Engineer: The target is a lipocalin-like domain-containing protein from Flavobacterium, and the binder is a nanobody, numbered sequentially along its chain.

Target: MKNFIPRIISVFFLLSSVHFYCQEKTNDCKEIYGKWKTYYMQLPFGIDSKDKSETWVFNENGTLTVDEKMSRYTLDEDCSKFTIEGDLNFFSIKITGDTLFMSKRVLPHESYIFRLKRN

Starting nanobody: QVQLVESGGGLVQPGGSLRLSCAASGFTFSSYVMGWFRQDPGKEREFVAALSESGGSAAYADSVKGRFTISRDNAKNTLYLQMNNPKPEDTAVYYCARRDALRDGPRYSVKFYWGQGTQVTVSS

The predicted pose of the binder on its target:
Amino acid sequence: MKNFIPRIISVFFLLSSVHFYCQEKTNDCKEIYGKWKTYYMQLPFGIDSKDKSETWVFNENGTLTVDEKMSRYTLDEDCSKFTIEGDLNFFSIKITGDTLFMSKRVLPHESYIFRLKRN
Amino acid sequence: QVQLVESGGGLVQPGGSLRLSCAASGFTFSSYVMGWFRQDPGKEREFVAALSESGGSAAYADSVKGRFTISRDNAKNTLYLQMNNPKPEDTAVYYCARRDALRDGPRYSVKFYWGQGTQVTVSS
Repeated sequence: MKNFIPRIISVFFLLSSVHFYCQEKTNDCKEIYGKWKTYYMQLPFGIDSKDKSETWVFNENGTLTVDEKMSRYTLDEDCSKFTIEGDLNFFSIKITGDTLFMSKRVLPHESYIFRLKRN
Repeated sequence: QVQLVESGGGLVQPGGSLRLSCAASGFTFSSYVMGWFRQDPGKEREFVAALSESGGSAAYADSVKGRFTISRDNAKNTLYLQMNNPKPEDTAVYYCARRDALRDGPRYSVKFYWGQGTQVTVSS
């Protein structure tokens, strides 16, 4: 009889796969909240890379703590950047698994670069 | 006290060359990243070049790549900018800068110590 059924099934499968993939990993402001420990920091220019063990805590109430120092911070709408109150430069952020990647541009061609593990 | 004194500015013809110097004192010169910035009247100071503590790594603004060379002599506490093939748009006051990378979280910013500047004028 007809090949129509196999074609319909294939179309629905492909649409389901695309829909599932597109919705699997979206923006996750909730994912940054909590405790992160720096295990890698590269200074601007990239010459004096030093291991620096700092603990960052991002709180949902708009405060963050680095070791003992508290500051206010603001996430952007898609949670890809944040700023510290009183600082015009922003941190760019990306979370992959249990790793937080951050960078802060301080010169047109230079950034601080951080890698942090979820604690 | 950090002191940076630029010299070597002046009038230069397009396509010629000029070498700027910056004499540093009051700090351990070889321990700091150094740079050159420039400023047109009525505009903000603009990055030109930067050089690592040892002189082994350099960064340049796109507008000067291939024409300007930053270097240092750590034994003489002196930073240099070799300006080859200058163009009229390179006309500016040139500033030597010591750049400190601040490591205290959460801000992680830079701080600059500036010289007085030296005028470079490229004739049109």

How does it sit?

Analyst: Every structure and outcome here is a computer prediction, with nothing measured in a lab. The nanobody's CDR3 lies against the target's strands, with binder Pro106 and Tyr108 among hydrophobic side chains. Binder Asp104 and Arg99 form salt bridges with target Lys69 and Glu110, while CDR1 and CDR2 meet target Phe45 and Ile47.

Engineer: What does G105D in CDR3 do?

Analyst: Predicted affinity decreases sharply. The glycine only grazes target Glu54, Val66 and Lys69, and the aspartate variant has no reliable pose. Added bulk and a negative charge near Glu54 are plausible causes.

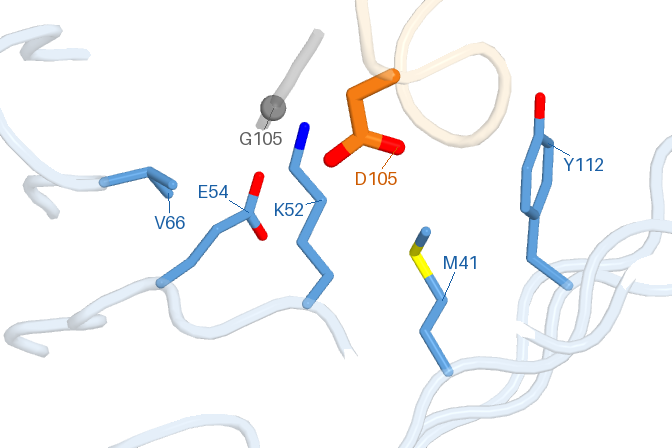
G105D overlaid on the earlier pose near target Glu54 and Val66, with the old side chain gray, the new one orange and target residues blue. Each close-up shows one of several predicted models, with close polar atoms joined by dashes; the text follows the consensus of the predictions, so the two can differ.

Engineer: And S52N in CDR2 with R99K in CDR3?

Analyst: The pair comes out behind in the prediction. Originally the serine rests against target Ile47 and the arginine pairs with target Glu110. Lysine keeps the charge, but the variant's placement is uncertain, and neither change can be singled out.

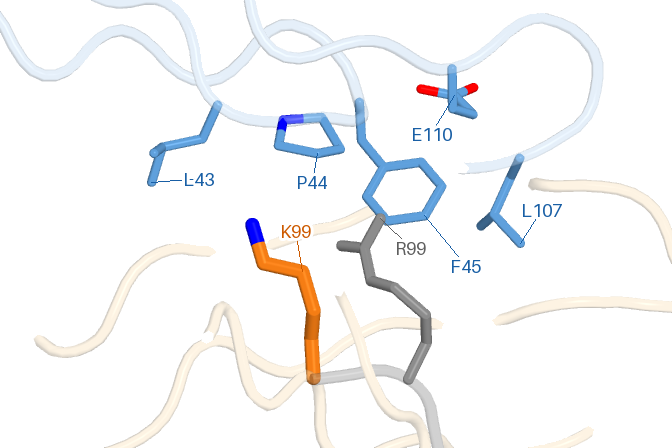
R99K with target Phe45 and Glu110.

Engineer: What about S109G in CDR3?

Analyst: It is predicted to diminish binding. The backbone hydrogen bond to target Tyr112 survives, but binder Val33 loses target Phe45. Glycine may leave the loop too flexible.

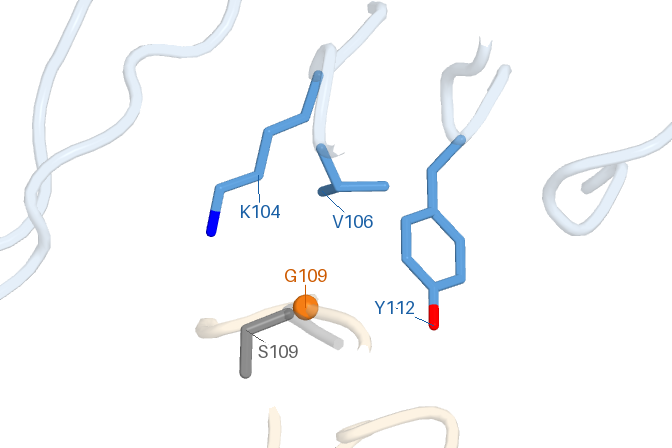
S109G with target Lys104, Val106 and Tyr112.

Engineer: How do R103A and Y108D fare together?

Analyst: They are predicted to be very damaging, and no dependable pose emerges. The arginine lay against target Leu43. The tyrosine nestled among target Met41, Trp56, Tyr112 and Phe114 and hydrogen-bonded to Glu54. Aspartate seems ill suited to that greasy pocket with its acidic neighbour, though the alanine may contribute.

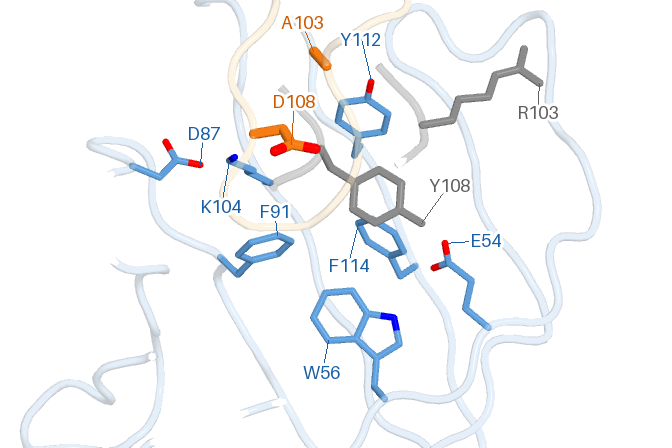
Y108D and R103A overlaid on the earlier pose, with target Glu54, Trp56 and Tyr112.

Engineer: Take S52Y with Y108F.

Analyst: This variant falls far behind in the prediction, without a trustworthy pose. Phenylalanine keeps the ring but lacks a hydroxyl to offer target Glu54, while tyrosine adds bulk by target Ile47. Either could be responsible.

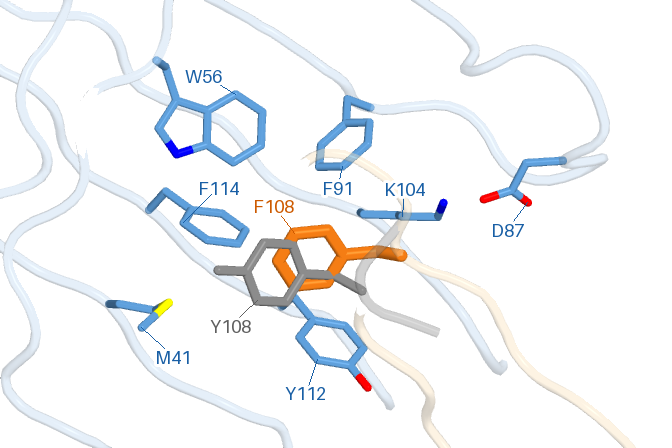
Y108F with target Met41, Trp56 and Phe114.

Engineer: What happens with L51I in CDR2?

Analyst: It is predicted to be tolerated, with essentially no change. Leucine only brushes target Phe45, and isoleucine makes no consistent contact, so little seems at stake. The starting design remains the running best.

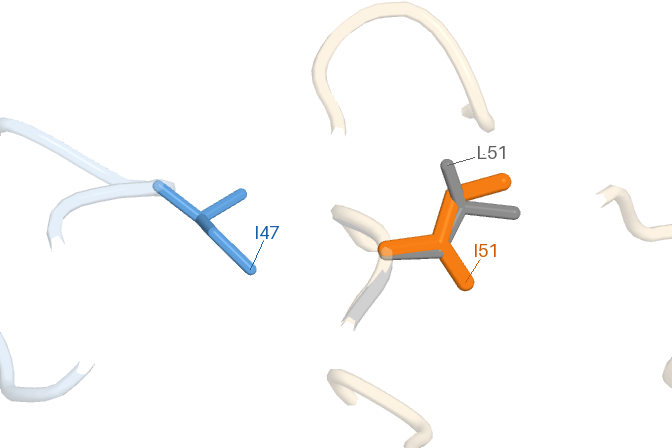
L51I near target Ile47, with the old binder overlaid on the new pose.

Engineer: And R99G with V110D, both in CDR3?

Analyst: Predicted affinity decreases steeply, and the pose is unresolved. Glycine cannot keep the salt bridge to target Glu110, and aspartate puts charge where valine met hydrophobic target Val106. Both could hurt.

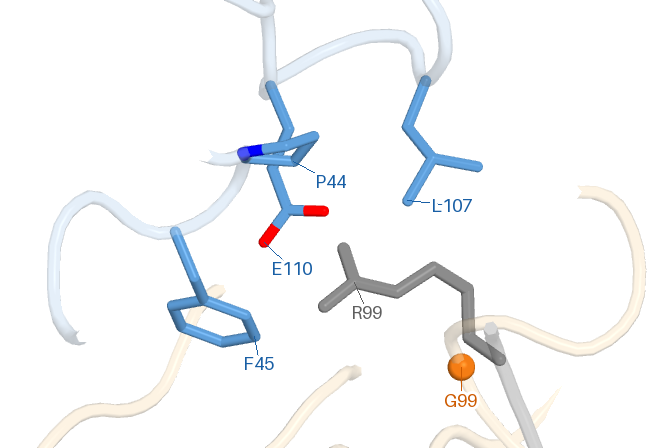
R99G overlaid on the earlier pose, with target Phe45 and Glu110.

Engineer: What about V33P in CDR1 with Y108W?

Analyst: Together they are predicted to diminish binding greatly, leaving no credible pose. Proline could distort the backbone where valine touched target Phe45, or tryptophan could fit the tyrosine's pocket poorly. Their effects cannot be separated.

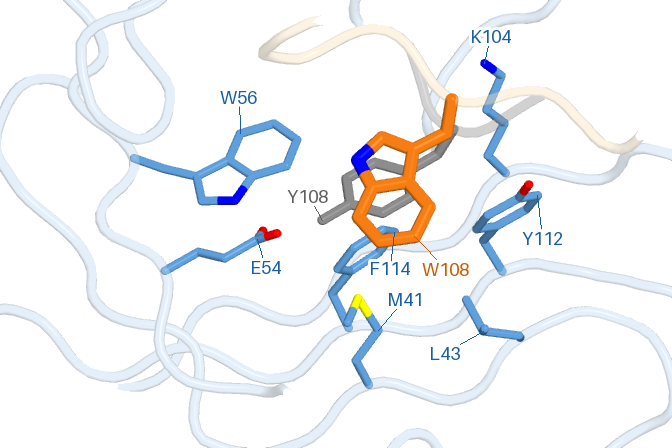
Y108W with target Glu54, Trp56 and Tyr112.

Engineer: How about R99K with L102I in CDR3?

Analyst: Predicted affinity decreases. Lysine trades the salt bridge with target Glu110 for contact with target Phe45 and a hydrogen bond to the Pro44 backbone. Isoleucine loses leucine's backbone bond to target Tyr112, perhaps because its branching alters the loop. Binder Val33 and Ala50 also leave Phe45, though framework Phe37 reaches it.

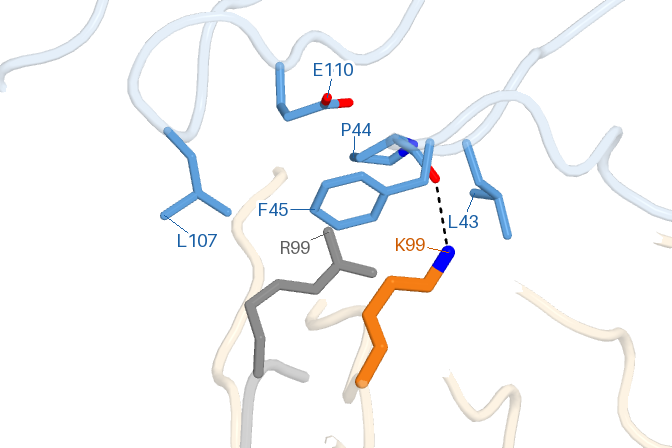
R99K with target Pro44, Phe45 and Glu110.

Engineer: What does R103H do alone?

Analyst: It is predicted to boost binding and becomes the running best. Arginine lay against target Leu43, whereas histidine meets target Met41 and makes a backbone hydrogen bond to Lys52. Binder Gly105 gains a backbone bond to target Glu54, and binder Arg99 now pairs with target Asp48, although some other contacts lapse. A compact, mostly neutral ring may sit more comfortably near the lysine.

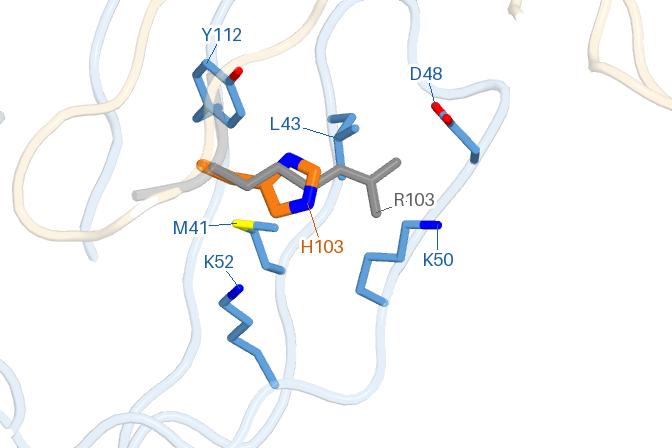
R103H with target Met41, Leu43 and Lys52.

Engineer: On that design, what about G105I?

Analyst: It is predicted to be severely damaging. Isoleucine reaches target Val66 but gives up the backbone bond to Glu54, and binder Leu102 and His103 lose theirs to target Tyr112 and Lys52. Taken with the aspartate result, this suggests the loop needs glycine's small size or backbone freedom here.

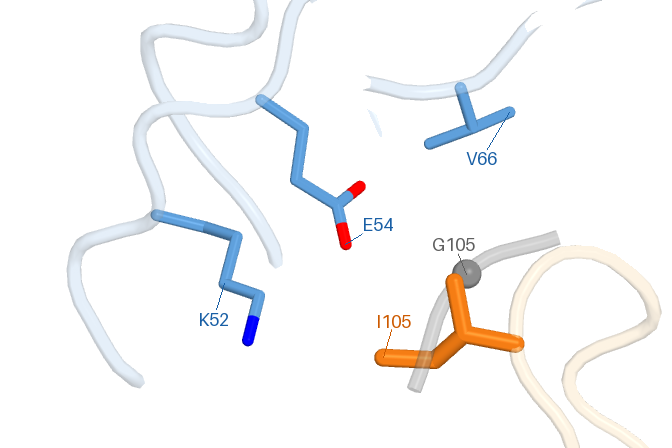
G105I with target Lys52, Glu54 and Val66.

Engineer: And R99Y with S109T?

Analyst: The pair comes out far ahead in the prediction and becomes the running best. Tyrosine gives up the salt bridge to target Asp48 but keeps the contact with Phe45 and the bond to the Pro44 backbone. Threonine retains the backbone bond to target Tyr112 and may stiffen the loop. Binder Ala101 gains target Leu43 and Tyr112, His103 bonds to target Glu54, and binder Glu53 no longer sits close to the like-charged Asp48. The credit cannot be divided between the changes.

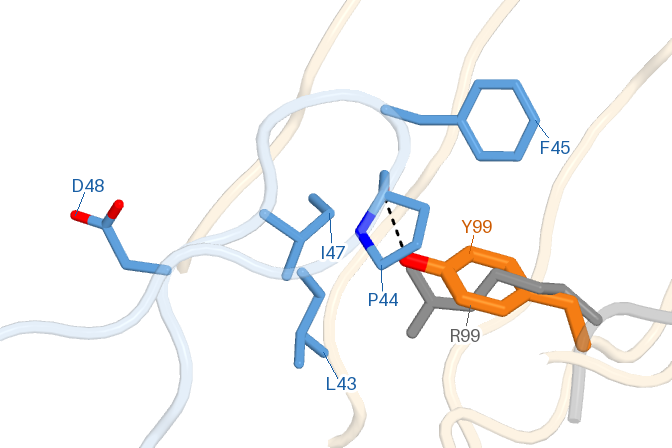
R99Y with target Pro44, Phe45 and Asp48.

Engineer: What does Y108T do from there?

Analyst: Predicted affinity decreases markedly. Threonine keeps the backbone bond to target Lys104 and touches Tyr112, but loses Met41, Trp56, Phe91, Phe114 and the Glu54 hydrogen bond. Binder Pro106 also leaves target Trp56 and Leu64. The short side chain probably underfills the pocket.

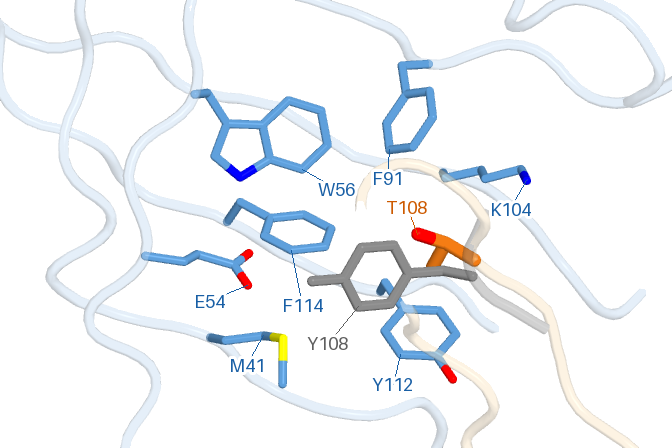
Y108T with target Glu54, Trp56 and Phe114.

Engineer: How about Y99M with R107F in CDR3?

Analyst: They are predicted to be advantageous, and both enter the running best. Methionine drops the bond to target Pro44 but lies against Leu43 and Phe45, a hydrophobic patch suited to its flexible chain. Phenylalanine replaces an arginine that touched target Ile84 and bonded to the Glu85 backbone, and it spreads across Lys69, Ile84 and Asp87. Broader packing may explain the gain, though neither change is isolated.

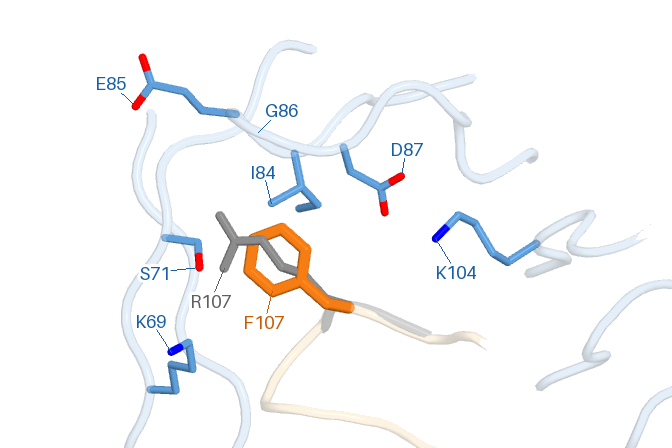
R107F with target Lys69, Ile84 and Asp87.

Engineer: And A101Y in CDR3 with H103R?

Analyst: Predicted affinity is about unchanged, so the running best stays. Tyrosine keeps alanine's contacts and adds packing and a hydrogen bond at target Pro44. Arginine loses histidine's bonds to target Lys52 and Glu54 and brings positive charge near that lysine, while binder Leu102 loses its bond to target Tyr112. Gains and losses may cancel.

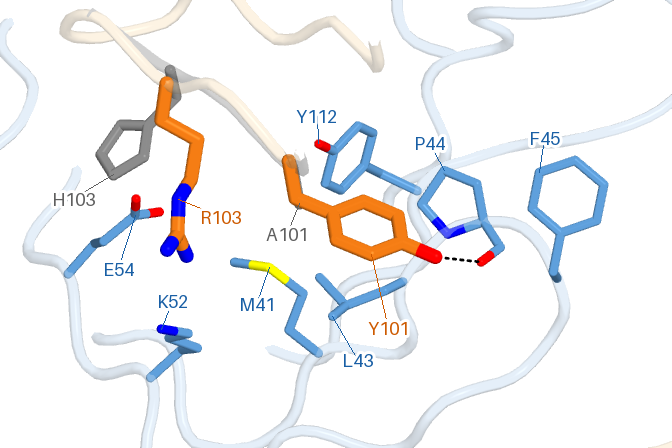
A101Y and H103R with target Pro44, Lys52 and Glu54.

Engineer: What about F107H with Y108E?

Analyst: This variant comes out far behind in the prediction. The pose shifts: histidine only skims target Asp87, and glutamate lies outside the pocket against target Leu88. Binder Asp104 loses its salt bridge to target Lys69. The pocket probably disfavors an acid, although the histidine could share the blame.

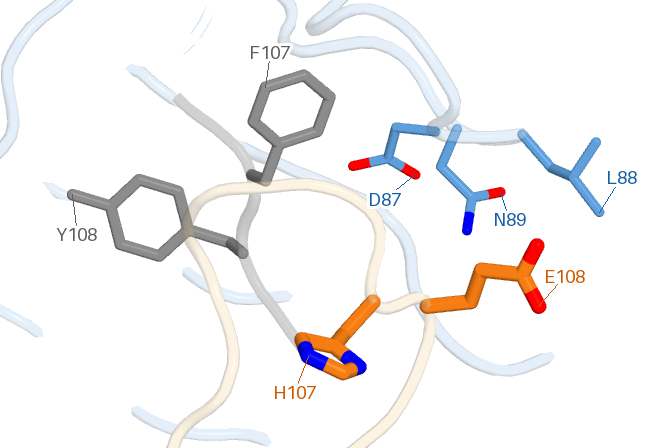
Y108E and F107H near target Asp87 and Leu88, with the old binder overlaid on the new pose.

Engineer: And Y108N?

Analyst: It is predicted to diminish binding substantially. Asparagine loses the tyrosine's packing and hydrogen bonds, scarcely reaching target Asp87 and Lys104, and binder Ala101 leaves target Tyr112. Even without a charge, a small polar group seems unable to replace the ring.

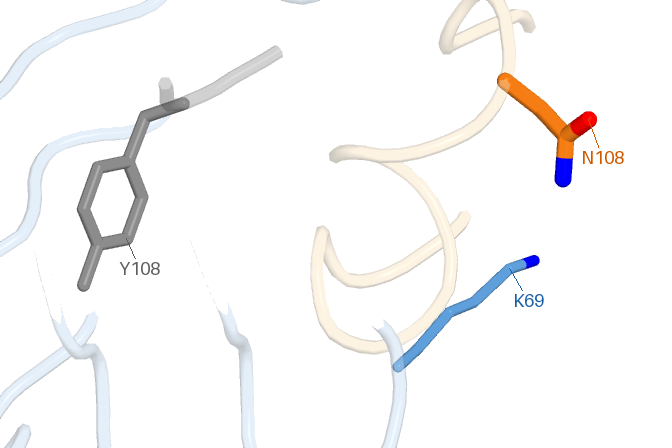
Y108N with target Lys69, the old binder overlaid on the new pose.

Engineer: Which design is best overall?

Analyst: The one carrying R99M, R103H, R107F and S109T. It comes out far ahead of the start in the prediction, with a confidently modelled interface.

Final nanobody: QVQLVESGGGLVQPGGSLRLSCAASGFTFSSYVMGWFRQDPGKEREFVAALSESGGSAAYADSVKGRFTISRDNAKNTLYLQMNNPKPEDTAVYYCARMDALHDGPFYTVKFYWGQGTQVTVSS

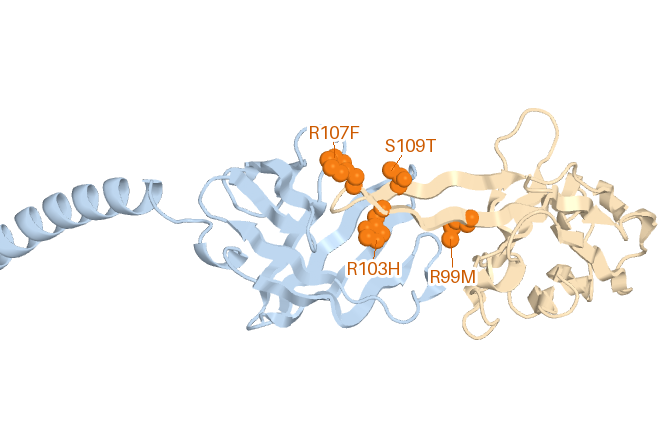
The final complex, with the target pale blue, the binder pale orange and side chains that differ from the start as orange spheres.

Engineer: What does this target want from a binder?

Analyst: The predictions favor a CDR3 anchored by Tyr108, which sits among target Met41, Trp56, Tyr112 and Phe114 and hydrogen-bonds to Glu54. Small polar replacements fare badly, as do acids and other aromatics, though those latter two appear only alongside other changes.

Around that anchor, they favor glycine at binder position 105 and histidine at 103, beside target Lys52 and Glu54. From paired changes, they also lean toward methionine at 99 against target Leu43 and Phe45, phenylalanine at 107 over target Ile84, and threonine at 109.

The best model retains binder Pro106 and Val110 on hydrophobic surfaces, Asp104 paired with target Lys69, and backbone bonds from Leu102 and Thr109 to target Tyr112. The predictions argue against bulk at 105, glycine at 109 and, less directly, charge at the hydrophobic contacts.